# Matching Antibody Side Chains to a Helix-Turn-Helix Protein

The target is a helix-turn-helix domain-containing protein from Eubacteriales.

Target sequence: MNKYTPPDFETIQKANAGDFAAMQKLLAHYNAYIMFFATHNGVVNYVYAEEIKARLMKAVLKFDIDR

Starting antibody Fv, with heavy-chain residues marked H: and light-chain residues marked L:, each chain numbered sequentially: VH: QVQLVQSGAEVKKPGSSVKVSCKASGGTLSNYLIGWVRQAPGQGLEWVGSVLPILDLANYARKFQGRVTITADKSSNIAYMELTSLRFEDTAVYYCARAMEPDEGSGSGSYHGNMEVWGQGTTVTVSS VL: QSALTQPPSASGSPGQSVTISCTGTYNDVGSFDRVSWYQQHAGKVPKLMIFEVSKRPSGVPDRFSGSKSGNTASLTVSGLQAEDEADYYCSSLGDGPGSIVFGGGTKLTVL

The two are predicted to dock like this:
């Protein structure tokens, strides 16, 4: 059973730096939004869901955390 | 607490377009799902579409596909909905809303298109 | 557009319980916990009362409860008060990409 912990700034910083566990935590946090966009007529398009996840990972890695 | 403040009422002619703004204060829009819902006079709620600003990802209800554009300006904390080729039946109050934060601990198949914070609404009247 | 079916009206006296139904399909109601309920007083903005079938946002009294059985979700308002007089809408995932469908709404009258 996974205990949900909302992402904090430290988790965002680690994911920005490429930490795999921190990135997985962010992806898990946003999964409900990902599924919202990937679902058509109650059927999940998993190929598109993976594309959205990849976009999120790219956005997190490009984020300018020092700003 | 976050508040959503929408632009003022609009009176438009058929065939024209309208762009409604939705500015957040006391919180952010960029990392939340932002939805648009309309309500014609005496009628129920109708989904128009949504945007997730951090990804520049938007989707529209089938009825509005081709006539609506939903965007967000992350730097100004403002979301927009533009509806073109206006018709008399587009007369409605248009609401923006910010979804609940996602929660991994939700049950199987859950999603967070649940609109927790609502703007005050913008009345758009299409009249000759 | 797919429709969630609600009765157009419901009523009860103060102190009673009233249940409002929301009937859809296996894909929008039965299969997953995706149903939400919104309250809207006349001239006011909608307020989220229930999400994921039975969960209450902070600040919503526990006399508002939600459940489902088969393809029908239900909102129950117990200890009915005059202030509960409003329109109530259920919602779930819609049939288009990234969209929500709403029920037609139920006008709840407190007698």
């Amino acid at each position: 059973m996974n205990k949900y912990t909302p992402p904090d700034f430290e988790t965002i910083q680690k994911a920005n730096a490429g930490d795999f566990a921190a990135m997985q935590k962010l992806l898990a946090h946003y999964n409900a939004y990902i599924m919202f966009f990937a679902t058509h007529n109650g059927v999940v398009n998993y190929v598109y869901a993976e594309e959205i996840k990849a976009r999120l990972m790219k956005a997190v890695l490009k984020f300018d955390i020092d700003r | 607490q976050v508040q959503l403040v929408q632009s003022g009422a609009e009176v438009k002619k058929p065939g024209s377009s309208v762009k409604v703004s939705c500015k957040a204060s006391g919180g952010t829009l960029s990392n939340y799902l932002i939805g648009w819902v309309r309500q014609a006079p005496g009628q129920g709620l109708e989904w128009v579409g949504s945007v997730l600003p951090i990804l520049d990802l938007a989707n529209y209800a089938r009825k509005f596909q081709g006539r609506v554009t939903i965007t967000a300006d992350k730097s100004s904390n403002i979301a927009y909905m533009e509806l073109t080729s206006l018709r008399f039946e587009d007369t409605a109050v248009y609401y923006c809303a910010r979804a609940m934060e996602p929660d991994e601990g939700s049950g199987s198949g859950s999603y967070h298109g649940n609109m927790e914070v609502w703007g005050q609404g913008t009345t758009v009247t299409v009249s000759s | 557009q797919s429709a969630l079916t609600q009765p157009p009206s419901a009523s009860g006296s103060p102190g009673q319980s009233v249940t409002i139904s929301c009937t859809g399909t296996y894909n929008d109601v039965g299969s997953f916990d995706r149903v939400s309920w919104y309250q809207q007083h006349a001239g006011k903005v909608p307020k989220l009362m229930i999400f994921e079938v039975s969960k209450r946002p902070s600040g919503v009294p526990d006399r508002f409860s939600g459940s489902k059985s088969g393809n029908t979700a239900s909102l129950t308002v117990s200890g009915l008060q005059a202030e509960d007089e409003a329109d109530y809408y259920c919602s779930s995932l819609g049939d288009g990409p990234g969209s929500i469908v709403f029920g037609g709404g139920t006008k709840l009258t407190v007698l």

Every structure and outcome described here was computed by models, and none has been checked by experiment.

## CDR-H3 and its light-chain neighbors

Trial 1 introduced H:P102R/L:G98E, one mutation in CDR-H3 and one in CDR-L3. The pair was predicted to diminish binding severely, and the starting design remained the incumbent. H:P102 had rested against target H29, Y30 and Y33, with its backbone hydrogen-bonded to target Y4. L:G98 had made only light contact with target F36, F37 and T39. The variant gave no reliable pose, so its new contacts cannot be read. A plausible reason is that both mutations brought charge to largely aromatic surroundings, but the pair does not show which mattered more.

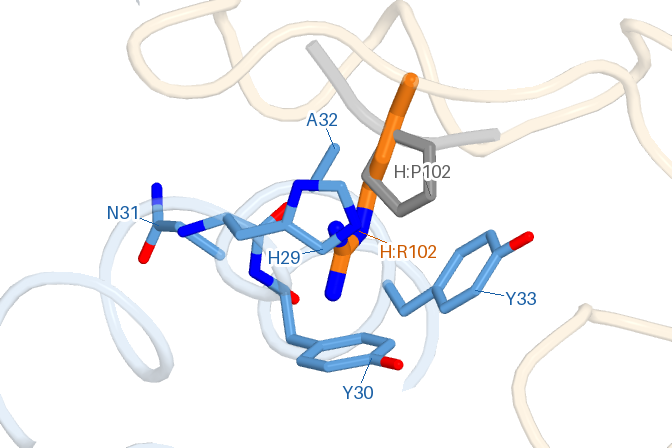
Close-up of H:P102R laid onto the earlier design's pose, with the old side chain gray, the new one orange and target residues H29, Y30, N31, A32 and Y33 blue. Only one of the repeated predictions is pictured each time, with dashes for its possible hydrogen bonds; the text counts only contacts that most of the models share.

Trial 2 introduced H:D103S/H:E104Y, two adjacent mutations in CDR-H3. Together they were predicted to boost binding, and the double mutant became the incumbent. Both original acids had sat against target Y4. H:S103 now touched target Y4, H29 and A32 only lightly, while H:Y104 kept the packing on target Y4. Elsewhere, the backbone of H:L55 gained a hydrogen bond to target R55, and H:Y111 lost its contact with target F36. The likely benefit is that tyrosine offers target Y4 an aromatic partner in place of a charged one, though the share owed to H:D103S is unknown.

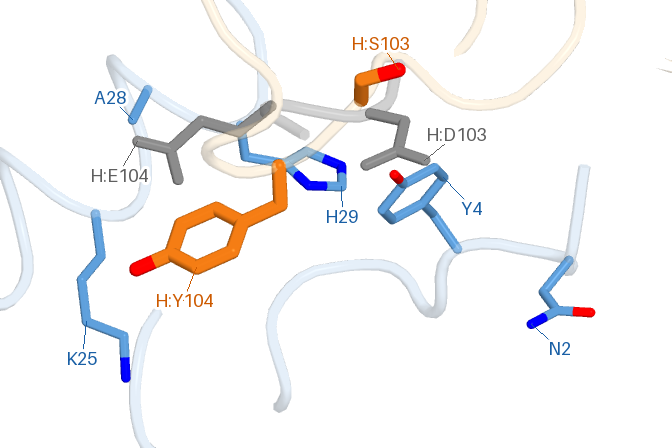
Close-up of H:E104Y and H:D103S with target residues N2, Y4, K25, A28 and H29.

Trial 3 introduced H:G113V/L:K55Y, in CDR-H3 and CDR-L2. Affinity was expected to be enhanced, and both mutations were carried forward. H:G113 had only grazed target F36, whereas H:V113 lay against target Y33 and F36. L:K55 had no lasting target contact, and L:Y55 made just a faint one with target K3. L:F51 also gained packing on target Y4. Valine probably helped by giving the two target aromatics a nonpolar side chain that glycine lacks, but L:K55Y was not tested apart from it.

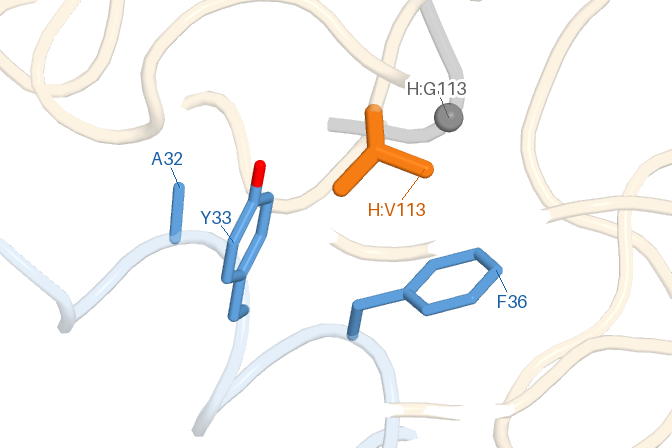
Close-up of H:G113V with target residues A32, Y33 and F36.

## CDR-H2 and the light-chain loops

Trial 4 introduced H:S50R/L:P97A, in CDR-H2 and CDR-L3. The models predicted a large loss of binding, so the incumbent stayed in place. H:S50 had lightly touched target F36 and F37, and L:P97 had packed against target H40. No dependable pose emerged for the variant. Arginine is large and charged, which probably suits a site beside two phenylalanines poorly. The part played by L:P97A remains open.

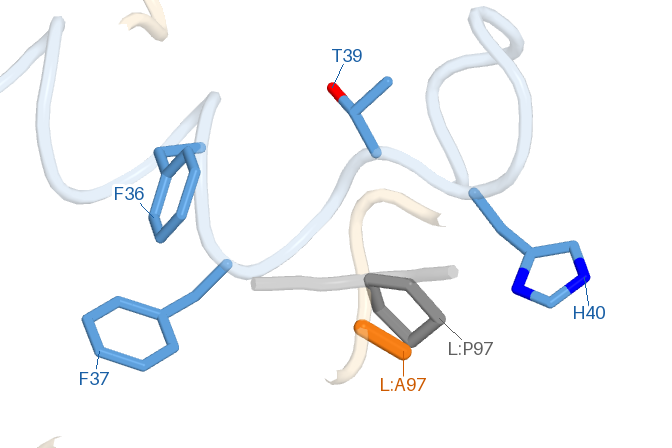
Close-up of L:P97A with target residues F36, F37, T39 and H40.

Trial 5 introduced L:Y55N/L:G96R, in CDR-L2 and CDR-L3. Binding was predicted to stay about the same, and the incumbent was kept. Position L:55 touched target K3 lightly with either residue, and position L:96 did likewise with target T39 and H40. With such slight contacts before and after, both positions appear to lie at the edge of the interface, where a change of side chain costs or gains little.

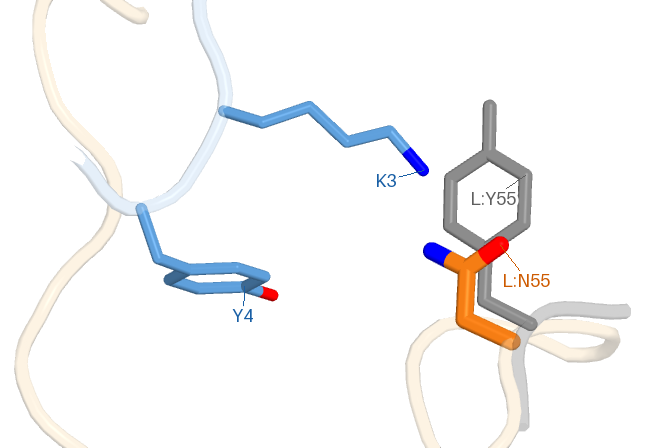
Close-up of L:Y55N with target residues K3 and Y4.

## From the CDR-H3 tip to the CDR-H1 and CDR-H2 surface

Trial 6 introduced H:E101R/L:N27S, in CDR-H3 and CDR-L1. This pair was expected to reduce affinity, and it was not carried forward. H:E101 had packed on target P6 and H29 and hydrogen-bonded to target H29. H:R101 kept the packing on target P6 and instead bonded to the backbone of target Y4. L:N27 lost its side-chain hydrogen bond to the backbone of target N41, with L:S27 making only light contact there, and H:P102 no longer packed on target H29. The contacts lost on both chains may outweigh the one gained, but the two mutations cannot be separated.

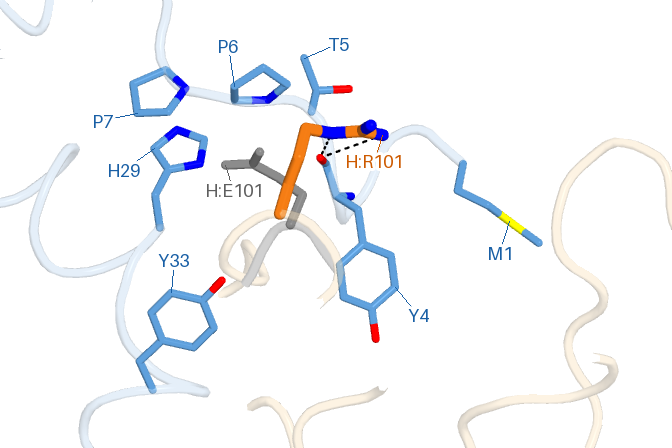
Close-up of H:E101R with target residues M1, Y4, T5, P6, P7, H29 and Y33.

Trial 7 introduced H:L33I/H:D56Y/H:L57R/L:E52M, spanning CDR-H1, CDR-H2 and CDR-L2. The set was predicted to diminish binding, leaving the incumbent unchanged. H:I33 kept the packing on target Y33, F36 and F37 but lost the backbone hydrogen bond to target Y33. H:Y56 lost a light contact with target R55. H:R57 still packed on target F37, but no longer on target I52. H:L55 lost its backbone bond to target R55, L:M52 exchanged a faint touch on target K3 for others on target N2 and Y4, and L:P97 gained packing on target F37. One likely penalty is repulsion between H:R57 and nearby target R55, both positively charged.

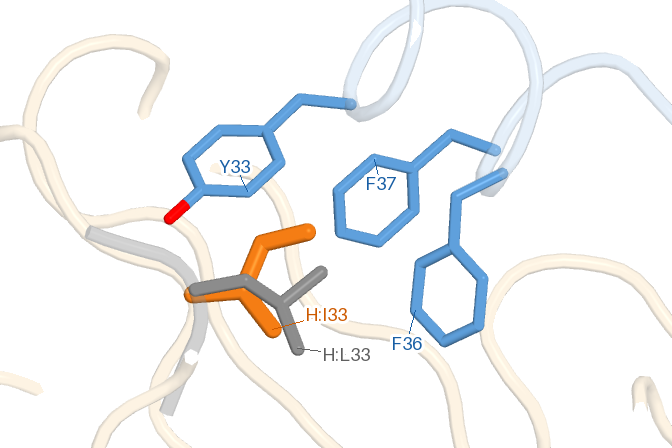
Close-up of H:L33I with target residues Y33, F36 and F37.

Trial 8 introduced H:S103I/L:Y55N, in CDR-H3 and CDR-L2. Affinity was expected to fall, and the incumbent held. H:S103 had lightly touched target K3, T5 and H29, while H:I103 packed on target K3. H:E101 lost its packing on target H29, and L:N55 shifted its faint contact from target K3 to target Y4. Since L:Y55N had been part of a neutral pair, suspicion leans toward H:S103I, perhaps because a greasy side chain is a poor match for a charged lysine.

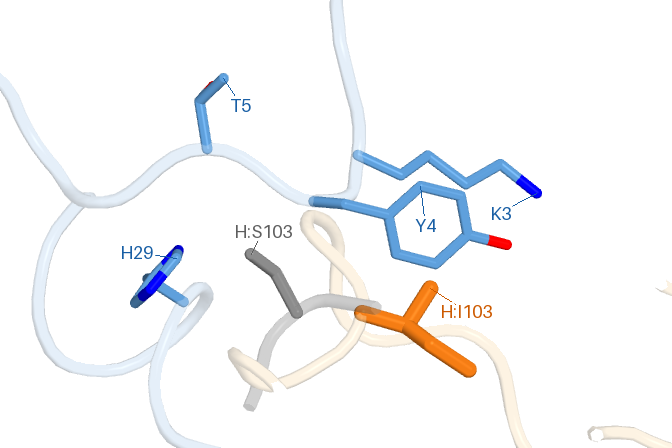
Close-up of H:S103I with target residues K3, Y4, T5 and H29.

## The surface around target Y33 and F36

Trial 9 introduced H:L33E/H:A99G/H:P102L/H:V113I, in CDR-H1 and CDR-H3. A severe loss of binding was predicted, and none of the four was kept. All four original residues had packed on target Y33. H:L33 also reached target F36 and F37 and made a backbone hydrogen bond to target Y33, H:P102 also covered target H29 and Y30, and H:V113 also met target F36. The variant's pose was too uncertain to interpret. Placing the negative charge of H:E33 among target aromatics is a likely contributor, though four simultaneous mutations leave the cause unresolved.

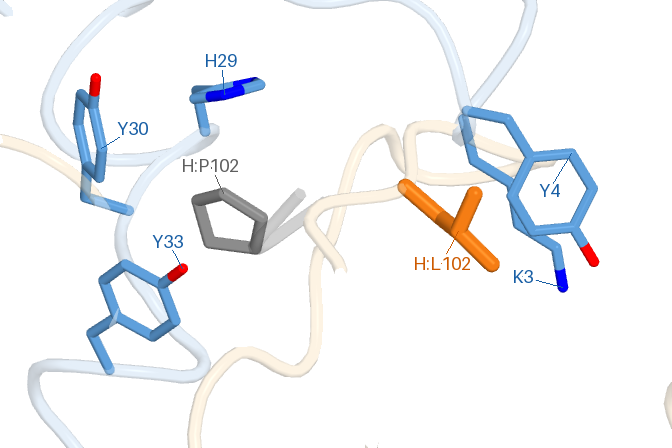
Close-up of H:P102L laid onto the earlier design's pose, with target residues K3, Y4, H29, Y30 and Y33.

Trial 10 introduced H:L57Y/H:A99S/H:Y111F/L:Y55F, across CDR-H2, CDR-H3 and CDR-L2. Binding was predicted to drop sharply, so the incumbent was retained. Before the change, H:L57 packed on target F37 and I52, H:A99 on target Y33 and H:Y111 on target M35, while L:Y55 lightly touched target K3. The models did not settle on a trustworthy pose afterward. None of these mutations adds charge, and the earlier contacts do not explain so large a drop.

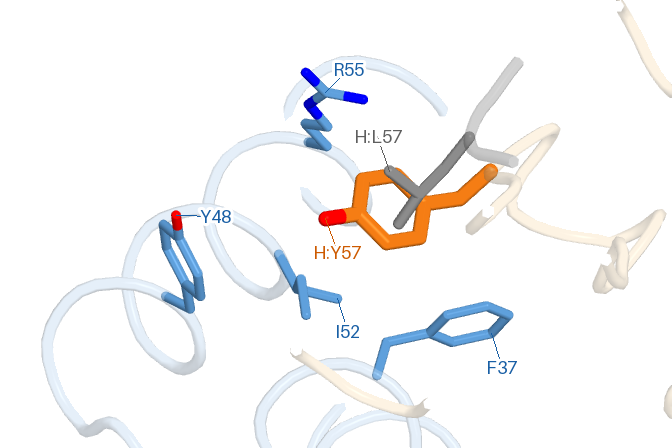
Close-up of H:L57Y with target residues F37, Y48, I52 and R55.

Trial 11 introduced H:Y32F/H:V113I, in CDR-H1 and CDR-H3. The result was predicted to be no real change in affinity, and the incumbent stayed. Position H:32 lightly touched target Y33 with either aromatic residue, and position H:113 packed on target Y33 and F36 with either aliphatic one. The similar nonpolar character of valine and isoleucine probably explains why those contacts persisted.

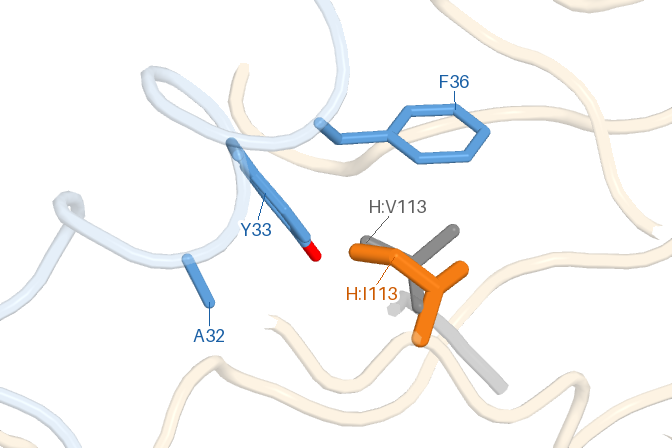
Close-up of H:V113I with target residues A32, Y33 and F36.

Trial 12 introduced H:M100N/L:Y55N, in CDR-H3 and CDR-L2. The pair was predicted to weaken binding, and it was set aside. The hydrogen bond from H:100 to target Y33 survived, as it comes from the backbone. The losses lay elsewhere: H:A99 no longer packed on target Y33, H:E101 lost its hydrogen bond to target H29, L:F51 left target Y4, and L:N55 had no lasting target contact. Why these neighbors shifted is not evident from the contacts.

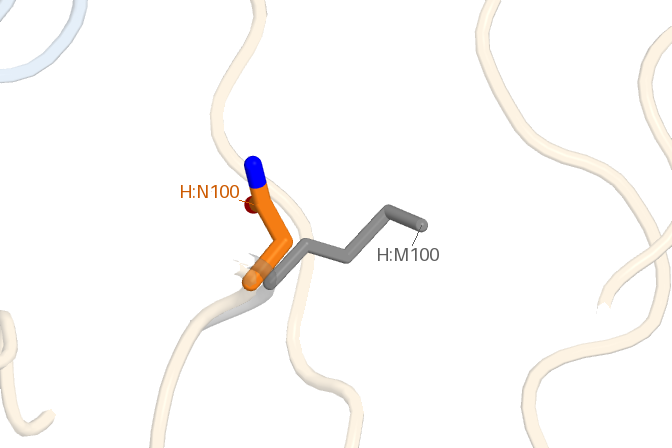
Close-up of H:M100N, with no target residue close enough to be drawn.

## The outer loops of both chains

Trial 13 introduced H:N31G/H:L55V/H:E101P/L:D95R, in all three heavy-chain CDRs and CDR-L3. Together they were predicted to boost binding greatly, and all four entered the incumbent. H:G31 bonded to target Y30 through its backbone, replacing the bond from H:N31. H:V55 kept its predecessor's packing on target R55 and L56 and its backbone bond to target R55. H:P101 gave up the contacts with target H29 and packed on target Y4, T5 and P6. L:R95 kept a backbone-to-backbone bond with target N41 but lost one to target H40. Nearby, H:I54 gained packing on target L56, and H:L57 on target Y48 and R55. Proline's nonpolar surface may suit target Y4 and P6 better than a charged glutamate, but no single mutation can claim the gain.

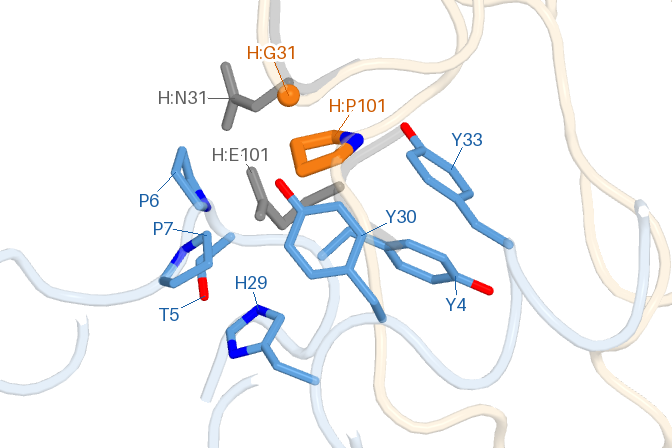
Close-up of H:E101P and H:N31G with target residues Y4, T5, P6, P7, H29, Y30 and Y33.

Trial 14 introduced H:G31D/H:Y104G/L:R95N/L:G96R, in CDR-H1, CDR-H3 and CDR-L3. Affinity was expected to be reduced severely, and the incumbent was unchanged. H:Y104 had packed on target A28 and H29, with a backbone bond to target N31; H:G104 only grazed target N2, K3 and Y4. H:D31 moved its backbone bond from target Y30 to target Y4 and packed on target P6. H:Y32 gained packing on target Y4 and P6, and the backbone of H:A99 bonded to target Y33. However, H:L57 lost target Y48 and R55, and H:N59 lost its bond to the backbone of target F37. L:N95 kept the bond to target N41, and L:R96 still made only light contacts. A likely factor is that glycine has no side chain to replace tyrosine's packing.

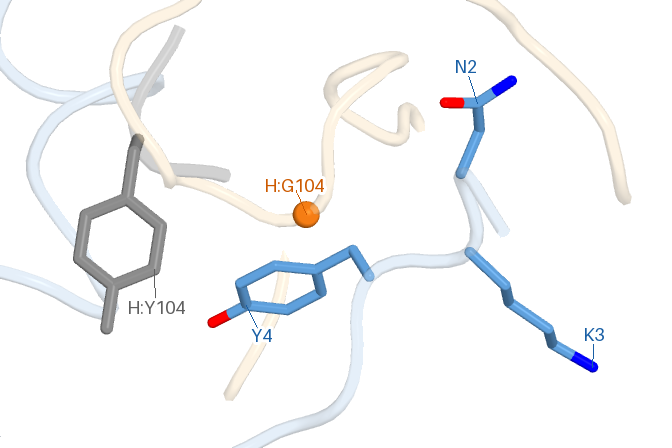
Close-up of H:Y104G, the old binder laid onto the new pose, with target residues N2, K3 and Y4.

Trial 15 introduced H:Y32G/H:L52E/H:A99G/L:Y55S, in CDR-H1, CDR-H2, CDR-H3 and CDR-L2. The prediction was a steep decline in binding, and the incumbent was kept. H:L52 had packed on target Y33 and F37, and H:A99 on target Y33. H:Y32 had brushed target P6 and Y33, while L:Y55 had no lasting contact. The variant's pose could not be trusted. Charged H:E52 is probably a poor partner for target Y33 and F37, although its separate effect was not tested.

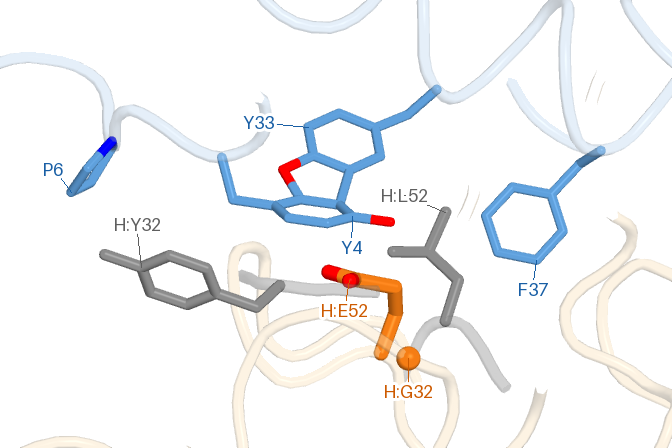
Close-up of H:L52E and H:Y32G with target residues Y4, P6, Y33 and F37.

The overall best was the design from trial 13, predicted to bind far better than the start. It combines H:N31G/H:L55V/H:E101P/H:D103S/H:E104Y/H:G113V with L:K55Y/L:D95R.

Best design, heavy and light chains: VH: QVQLVQSGAEVKKPGSSVKVSCKASGGTLSGYLIGWVRQAPGQGLEWVGSVLPIVDLANYARKFQGRVTITADKSSNIAYMELTSLRFEDTAVYYCARAMPPSYGSGSGSYHVNMEVWGQGTTVTVSS VL: QSALTQPPSASGSPGQSVTISCTGTYNDVGSFDRVSWYQQHAGKVPKLMIFEVSYRPSGVPDRFSGSKSGNTASLTVSGLQAEDEADYYCSSLGRGPGSIVFGGGTKLTVL

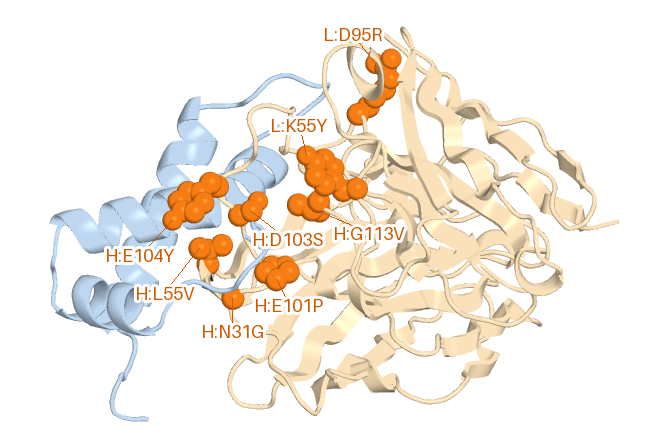
The whole final complex, with the target pale blue, the binder pale orange and the side chains that differ from the start shown as orange spheres.

## What this target wants from a binder

The predictions favor a nonpolar surface against target Y33, F36 and F37, supplied by H:L33, H:L52, H:A99 and H:V113. At H:113, valine and isoleucine looked interchangeable. Charge is best avoided here: H:S50R, H:L33E and H:L52E each appeared in a set with a severe predicted loss, though never alone. H:L57 is best left as leucine, since arginine sits near target R55 and tyrosine also belonged to a losing set. At H:55, valine kept leucine's contacts.

Along target Y4 to P7 and H29, the predictions favor proline at H:101 and H:102, a small polar serine at H:103 and tyrosine at H:104. Arginine at H:101, isoleucine at H:103 and glycine at H:104 all came in losing sets. H:M100 is also worth keeping, though the reason is unclear.

The light chain contributes at its edge. L:P97 packs on target H40, L:F51 on target Y4, and acidic L:E52 pairs with target K3 in the best design. L:55 seems tolerant, and at L:95 the backbone bond to target N41 persisted with every residue tried. Because nearly every lesson comes from combined mutations, each is a preference to test singly, not a rule.